# Editing a nanobody against a DUF2185 domain protein

The target is a DUF2185 domain-containing protein from Burkholderiaceae.

Target sequence: MRGWSFKDPMNTAVIANRKIIFEHAWISYVSHDSDDGAWQFHSNQPEPIAESDAVVVSLKKIVDLDSTVLYLSDLPMGWHAWRDFPDAPWQKAEMR

Starting nanobody, numbered sequentially along the chain: EVQLVESGGGLVQAGGSLRLSCVASGISLDDSGLAWYRQPPGNERDWVATILQTYTSYADSVKGRFTVSRDNAKNTLYLQMNSLEPEDTATYYCWDGDDDIWGQGTLVTVSS

This is the structural model for those sequences.
Amino acid sequence: MRGWSFKDPMNTAVIANRKIIFEHAWISYVSHDSDDGAWQFHSNQPEPIAESDAVVVSLKKIVDLDSTVLYLSDLPMGWHAWRDFPDAPWQKAEMR
Amino acid sequence: EVQLVESGGGLVQAGGSLRLSCVASGISLDDSGLAWYRQPPGNERDWVATILQTYTSYADSVKGRFTVSRDNAKNTLYLQMNSLEPEDTATYYCWDGDDDIWGQGTLVTVSS
């Protein structure tokens, strides 16, 4: 297993779509929000997330579910990442 | 061997208060995202509150009335429920998101 490469501690609270946590959906979209530094994890496509669709877990939980997220540890605040299928490399860009 | 055991449920009149406890074993409370969920009779399990380190958050329906907290010495998660309403009637569960473990639940019934 890769070492912990995030600057954020393992127990950092992050937001994930409930499908990732409860329905084992794969992670297709990640954002590192500019205004508060929050990490968000989504499946299939980025959509406005409703409170009922959001689950808060540790960052470690996300990495345990999908270690490819470790490749995003250097994603700056204000950036996001996406990919078209589970094993694809991450594409990264600054959010407008 | 993570175990979560809820207690403190019961019958209470509207406007009343209850404190629920969730005693954990096999984990450190600081290392896991812990949450309270509730399942009203005949309905889906709904999120209530989350605590992880200093982070806390609440569903809009309970904000200002419910407080989540923990006592690390007792390895116990608490949910203080004030100003209870009949709509708060549900089985309440604690959840360890990192290990995906649920407690058995404790029933809260709020009468009008």
């Amino acid at each position: 297993m890769r070492g912990w490469s995030f600057k954020d501690p393992m127990n950092t609270a992050v937001i994930a779509n409930r499908k990732i946590i409860f329905e084992h959906a794969w992670i297709s979209y990640v954002s590192h929000d500019s205004d508060d530094g929050a990490w968000q994890f989504h499946s299939n496509q980025p959509e406005p997330i409703a409170e009922s669709d959001a689950v808060v877990v540790s960052l470690k939980k996300i990495v345990d579910l999908d270690s490819t997220v470790l490749y995003l540890s250097d994603l700056p605040m204000g950036w996001h990442a996406w990919r078209d299928f589970p094993d694809a490399p991450w594409q990264k860009a600054e959010m407008r | 061997e993570v175990q979560l055991v809820e207690s403190g449920g019961g019958l209470v009149q509207a406007g009343g208060s209850l404190r629920l406890s969730c005693v954990a074993s096999g984990i450190s409370l600081d290392d896991s995202g812990l949450a309270w969920y509730r399942q009203p009779p005949g309905n889906e399990r709904d999120w209530v509150a989350t605590i992880l380190q200093t982070y806390t958050s609440y569903a809009d329906s309970v904000k200002g009335r419910f407080t989540v907290s923990r006592d690390n010495a007792k390895n116990t998660l608490y949910l203080q429920m004030n100003s209870l309403e009949p709509e708060d009637t549900a089985t309440y569960y604690c959840w360890d998101g990192d290990d995906d473990i649920w407690g058995q639940g404790t029933l809260v019934t709020v009468s009008s």

All structures and binding changes here are a computer model's predictions, and none has been measured.

## The CDR1 and CDR3 contacts

With D30→Y + G97→N, the modelled interface deteriorates. In the starting nanobody, both positions hydrogen-bond through their backbones: D30 in CDR1 to target N11, and G97 in CDR3 to target K61. The mutant has no reliable placement on the target, so its contacts cannot show which edit is responsible. The starting design stays as the baseline.

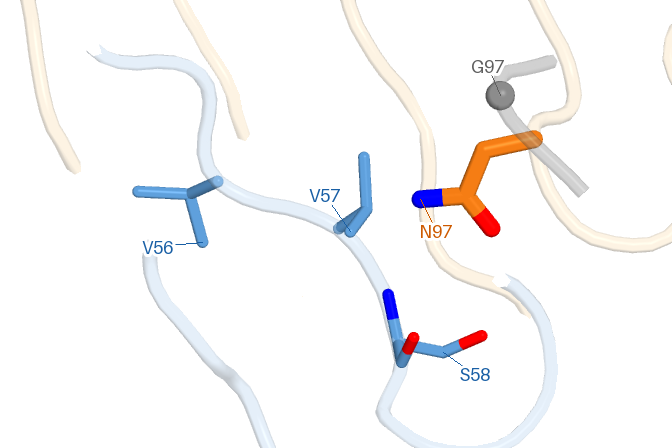
G97→N near target V56, V57 and S58, with the old side chain in gray, the new one in orange and target residues in blue. The close-ups each come from a single predicted structure, whose polar contacts are dashed; the text counts only contacts that most of the models share.

D30→N + G97→L + D98→N is predicted to be harmful. Binder D98 normally hydrogen-bonds to target S58, and asparagine keeps its shape but removes the charge, while leucine adds bulk next door at 97. Either could disturb CDR3, though the docking is too uncertain to separate them from the CDR1 edit.

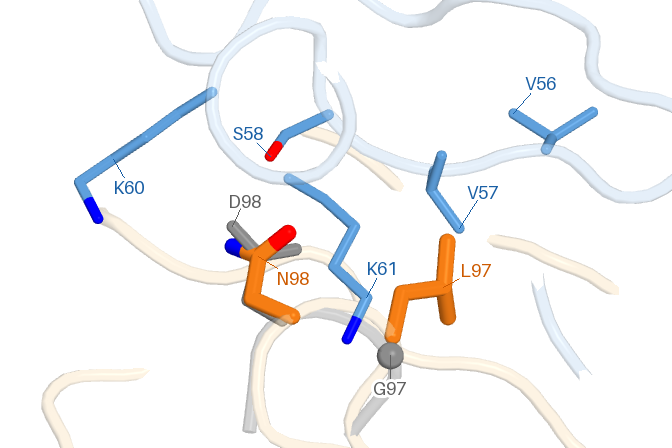
G97→L and D98→N overlaid on the baseline pose, near target S58, K60 and K61.

## CDR2 and the surface from target N11 to S58

Q53→A makes the modelled interaction stronger. The CDR2 glutamine rests against target N11, a loop residue, whereas alanine only grazes it. The reduced contact does not explain the gain, although a long, flexible side chain may simply be a poor fit here. This mutant becomes the baseline.

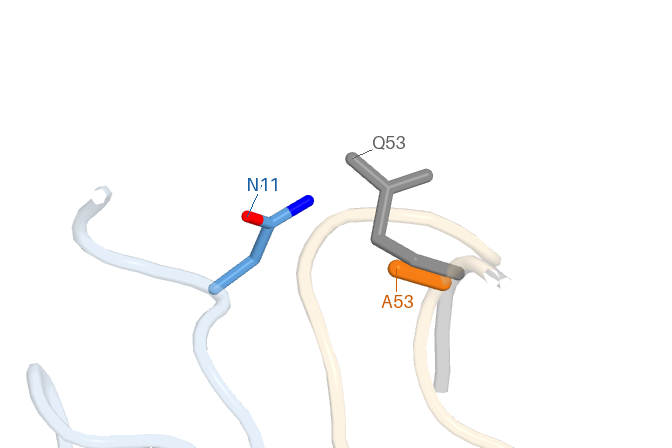
Q53→A beside target N11.

The modelled interface deteriorates sharply with A53→I + D98→S, and no dependable pose emerges. Isoleucine puts a branched side chain next to target N11, and serine may be too short to reproduce the bond from D98 to target S58. Both are plausible causes, so A53 and D98 stay without either edit being singled out.

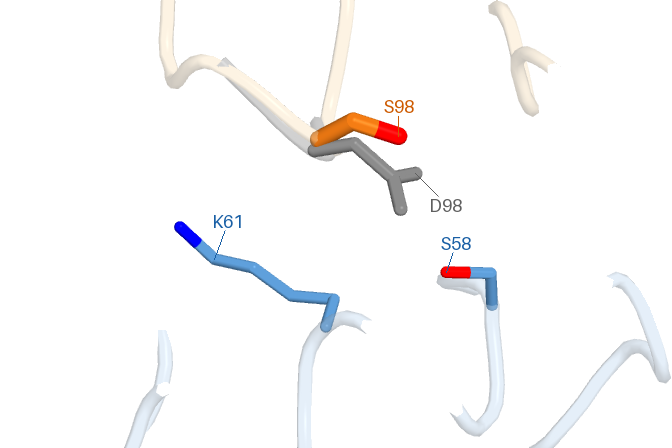
D98→S superimposed on the baseline pose, with target S58 and K61.

L52→I + D99→N is predicted to be helpful. Binder L52 lies against target N11, A13, V57 and S58; isoleucine keeps those contacts and adds V56. Branching closer to the backbone may suit this largely nonpolar strand surface. Position 99 has no lasting target contact before or after, and binder W95 loses its contact with target V55. The contacts point toward I52 without isolating it, and both edits carry forward.

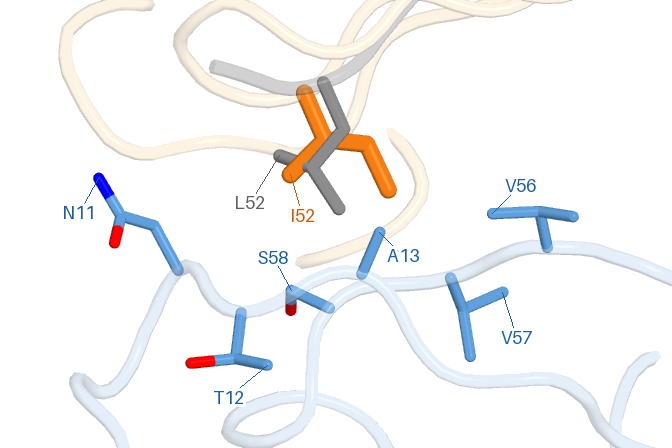
L52→I among target N11, A13, V56, V57 and S58.

I52→W + G97→A + D98→G greatly weakens the modelled interaction. Tryptophan is much larger than the isoleucine fitted between target N11 and V56. Meanwhile, the CDR3 edits add a methyl group at 97 and remove the side chain that bonds to target S58. With no trustworthy pose, crowding and lost hydrogen bonding both remain guesses.

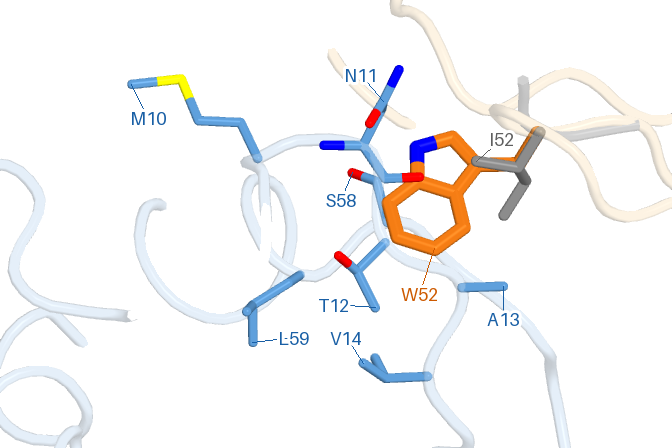
I52→W placed on the baseline pose, near target N11, A13 and S58.

For D30→Y + T54→D + T56→I, the modelled interface improves. Binder D30 no longer has a consistent target contact in this baseline, and tyrosine just brushes target N11. Binder positions 54 and 56 make no stable contact in either form, but nearby A53 now settles against N11. An indirect adjustment of the loops is possible, though no single edit can take the credit. All three join the baseline.

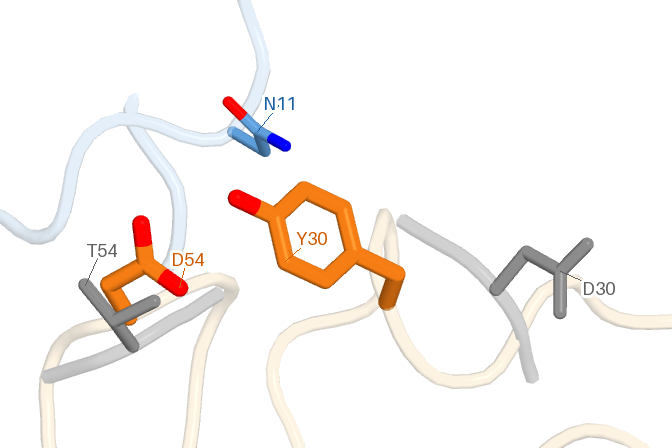
D30→Y and T54→D near target N11, with the previous binder overlaid on the new pose.

## CDR3 at target S58 and K61, and its CDR2 neighbours

On its own, G97→N is predicted to be very harmful. Asparagine leans on target V57 and hydrogen-bonds to S58, including its backbone, but the glycine's backbone bond to target K61 disappears. Elsewhere, binder D31 loses a hydrogen bond to target N11, and A53 loses its packing there. A side chain at 97 seems to shift how the nanobody sits, so new local bonds come at the expense of established ones. G97 stays.

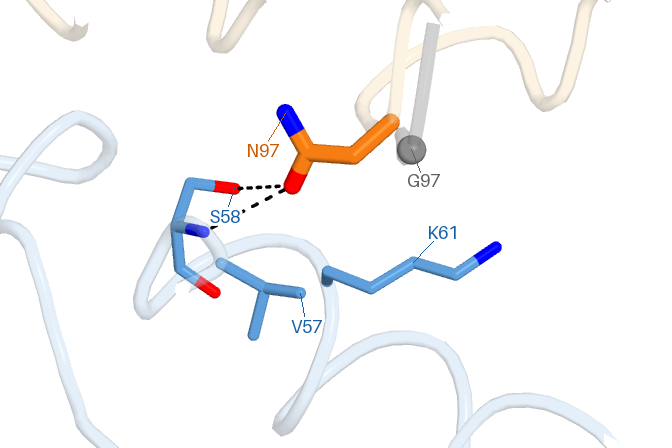
G97→N with target V57, S58 and K61.

The modelled interaction gets much weaker with I52→Y + A59→Y + D98→T, which cannot be docked with confidence. Tyrosine at 52 may be too large for the surface around target A13, and threonine replaces the carboxylate that bonds to target S58. Binder A59 has no regular target contact, so that edit's role is especially unclear.

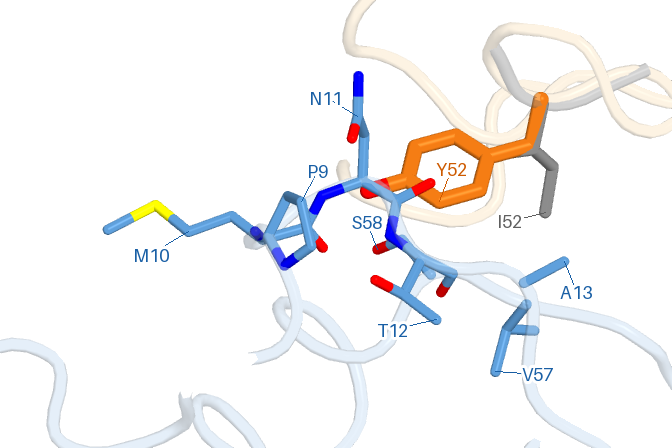
I52→Y overlaid on the baseline pose, near target N11, A13, V57 and S58.

Y30→M + D98→E + D100→Y causes a large deterioration in the modelled interface. In the baseline, Y30 and D100 only skim target N11 and K61, respectively. Glutamate keeps the charge at 98 but may overshoot target S58, while tyrosine at 100 removes a negative charge near a lysine. The mutant's pose is too uncertain to check either idea.

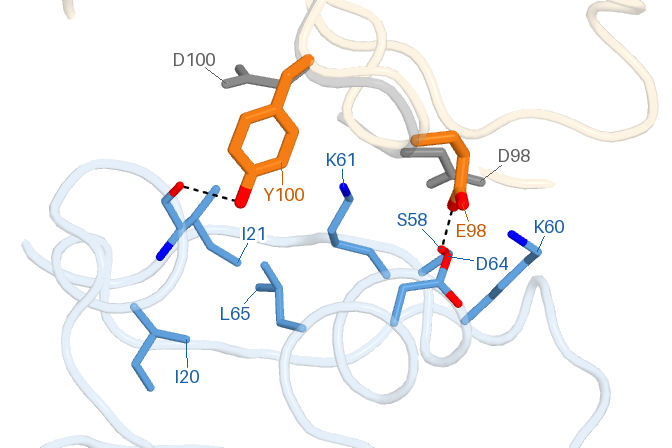
D98→E and D100→Y near target I21, S58, K60 and K61.

## The CDR2 face over target A13 and V56

T50→I + I52→E + Y55→F is predicted to be strongly harmful and yields no convincing complex. All three binder positions contact target V56 in the baseline, and I52 and Y55 also cover A13. Burying a charged glutamate against these nonpolar residues is a likely cost, but the extra bulk at 50 and the missing hydroxyl at 55 could also matter.

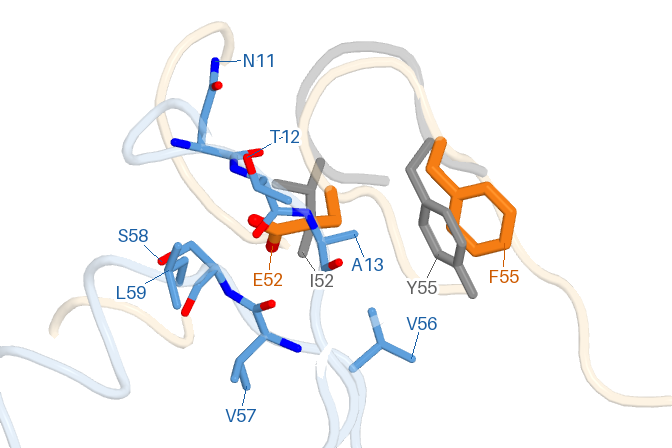
I52→E and Y55→F superimposed on the baseline pose, with target N11, A13, V56 and S58.

With Y30→N + I52→M + G97→N, the modelled interface again deteriorates badly, leaving no reliable pose. Methionine is hydrophobic, but it lacks the branched shape that isoleucine presents to target V56 and V57. Since G97→N is already predicted to be very harmful alone, this mutant says little about positions 30 and 52.

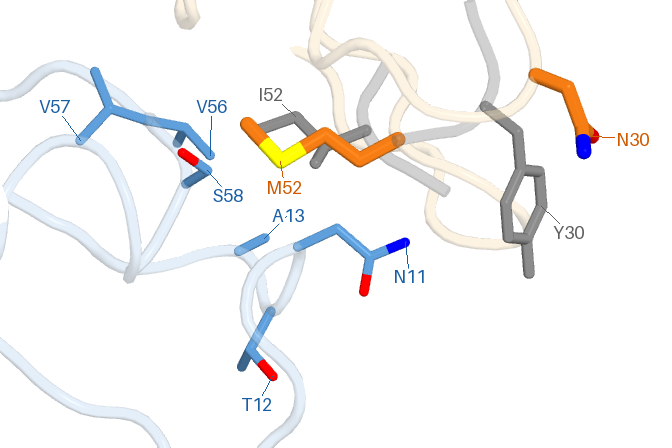
I52→M and Y30→N near target N11, A13, V56 and V57.

Y30→L + L34→M + I52→L weakens the modelled interaction. Leucine at 30 grazes target N11 much as tyrosine does, and position 34 remains without a consistent contact. Restoring L52 gives up target V56, mirroring the earlier swap and supporting a preference for isoleucine. Binder D31 and A53 also lose their contacts with N11, and a new backbone hydrogen bond between binder D60 and target E51 apparently does not compensate.

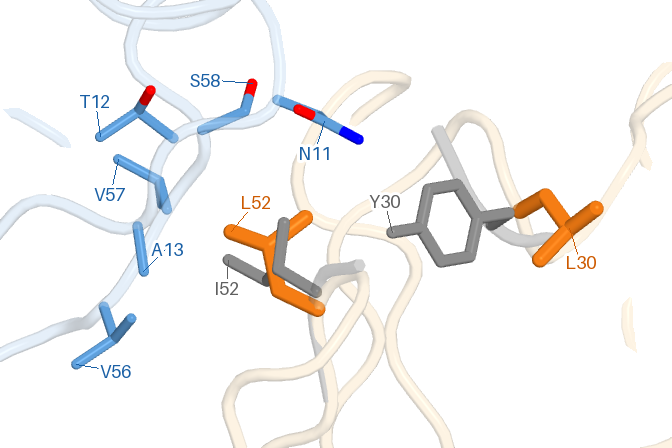
I52→L and Y30→L with target N11, A13, V56 and S58.

The modelled interaction becomes far weaker with D31→L + T50→S + A53→D. Leucine cannot make the side-chain hydrogen bonds available to D31, which bonds to target N11. Serine lacks the methyl group that T50 can offer target V56, and aspartate puts a charge where A53 meets N11. The binding arrangement is unresolved, so any of these could contribute.

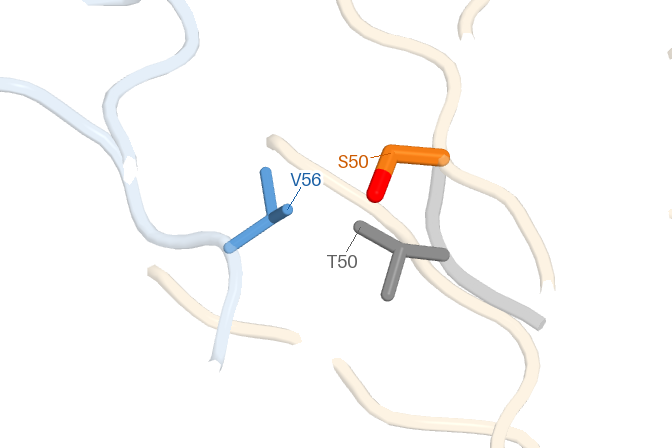
T50→S beside target V56.

## Positions facing the target's V55 to S58 strand

A59→R + D98→A is predicted to do substantial harm, and the complex has no well-supported pose. Alanine at 98 cannot form the side-chain hydrogen bond to target S58. Binder A59 has no steady contact to lose, which makes D98→A the likelier cause, although an incoming arginine could create problems of its own.

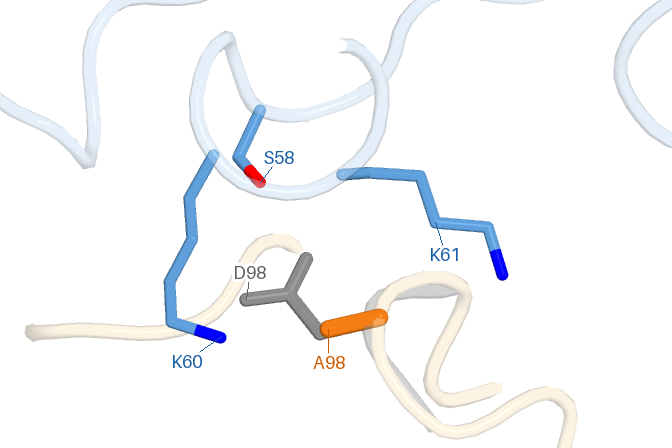
D98→A overlaid on the baseline pose, near target S58, K60 and K61.

Under T50→I + I52→V, the modelled interface deteriorates severely. Both edits look conservative, but one adds bulk against target V56 and the other shortens the side chain spanning target N11, A13 and the V56 to S58 stretch. The model cannot place the mutant confidently. The result suggests that this patch needs a close shape match as well as hydrophobicity.

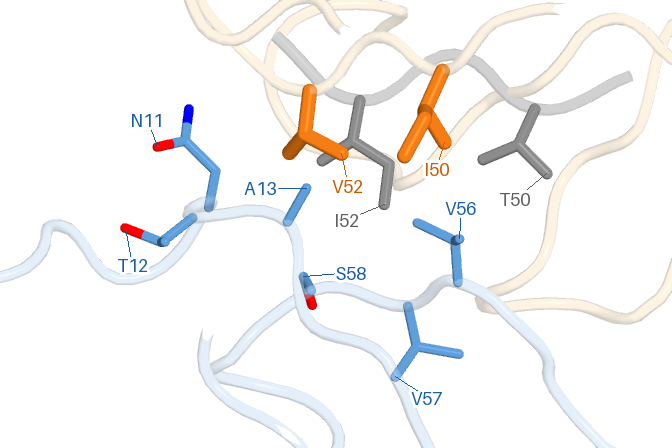
I52→V and T50→I near target A13, V56, V57 and S58.

## CDR3 against target I21 and F22

The single edit W95→M makes the modelled interaction much weaker. In the baseline, the tryptophan covers target I21 and F22, on a helix, along with V57 on a strand. Methionine keeps only a glancing contact with F22, probably because a thin, flexible chain cannot replace a broad ring. Binder D100 gains a salt bridge to target K61, but the large predicted loss remains.

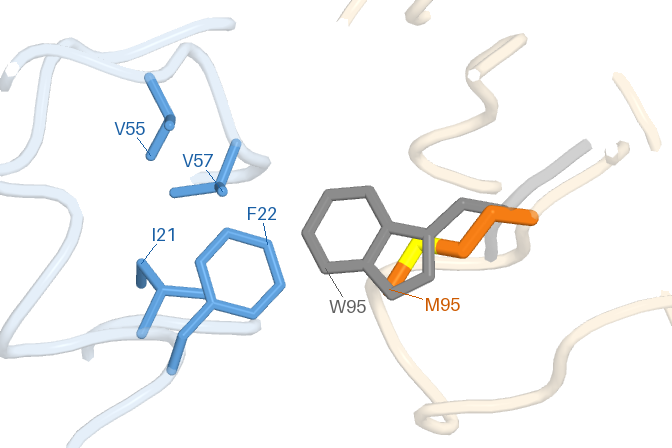
W95→M with target I21, F22, V55 and V57.

D31→S + W95→Y + D100→Q is predicted to be very harmful. Tyrosine keeps an aromatic ring at 95, but a smaller one that may cover target I21, F22 and V57 less fully. The other edits shorten the hydrogen-bond partner of target N11 and remove a charge near target K61. Without a credible pose, the loss cannot be assigned to tyrosine alone.

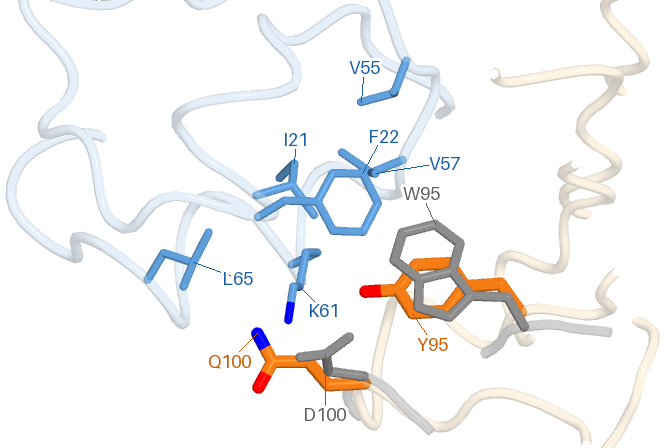
W95→Y and D100→Q near target I21, F22, V57 and K61.

## The whole interface

The best design carries D30→Y + L52→I + Q53→A + T54→D + T56→I + D99→N. Its predicted binding is much better than that of the starting nanobody, though the modelled interface is only moderately certain.

Final sequence: EVQLVESGGGLVQAGGSLRLSCVASGISLYDSGLAWYRQPPGNERDWVATIIADYISYADSVKGRFTVSRDNAKNTLYLQMNSLEPEDTATYYCWDGDNDIWGQGTLVTVSS

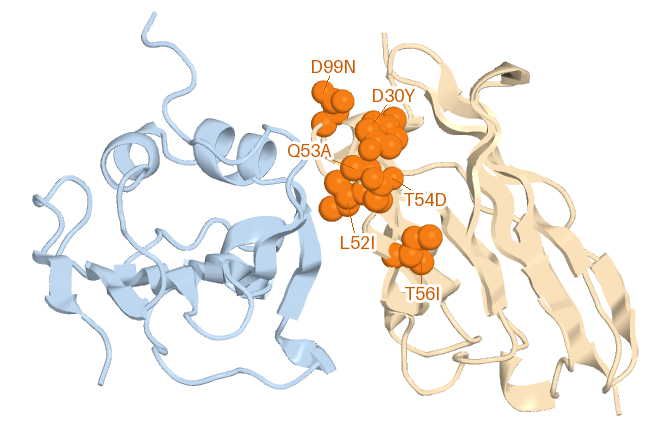
The final complex, with the target in pale blue, the nanobody in pale orange and side chains that differ from the start as orange spheres.

The predictions favor a broad aromatic side chain over target I21, F22 and V57. Binder W95 supplies it, with framework Y37 also resting on F22. Over target A13 and V56, they favor a closely fitted, uncharged CDR2 surface made of T50, I52 and Y55. Isoleucine looks best at 52, although every comparison there includes other edits.

The polar contacts appear to need compact residues. At target N11, the favored arrangement is a hydrogen bond from binder D31 with a small A53 alongside. In CDR3, it is glycine at 97, bonding through its backbone to target K61, and aspartate at 98, bonding to target S58. Every mutant that replaces D98 fares worse, but none changes it alone.

The clearest things to avoid are methionine in place of W95 and asparagine in place of G97, each predicted to be very harmful by itself. Large rings or a charge at 52, and changes in size at 50, are also suspect. Overall, the predictions favor preserving the hydrophobic packing and existing hydrogen bonds over gaining a new polar contact at their expense.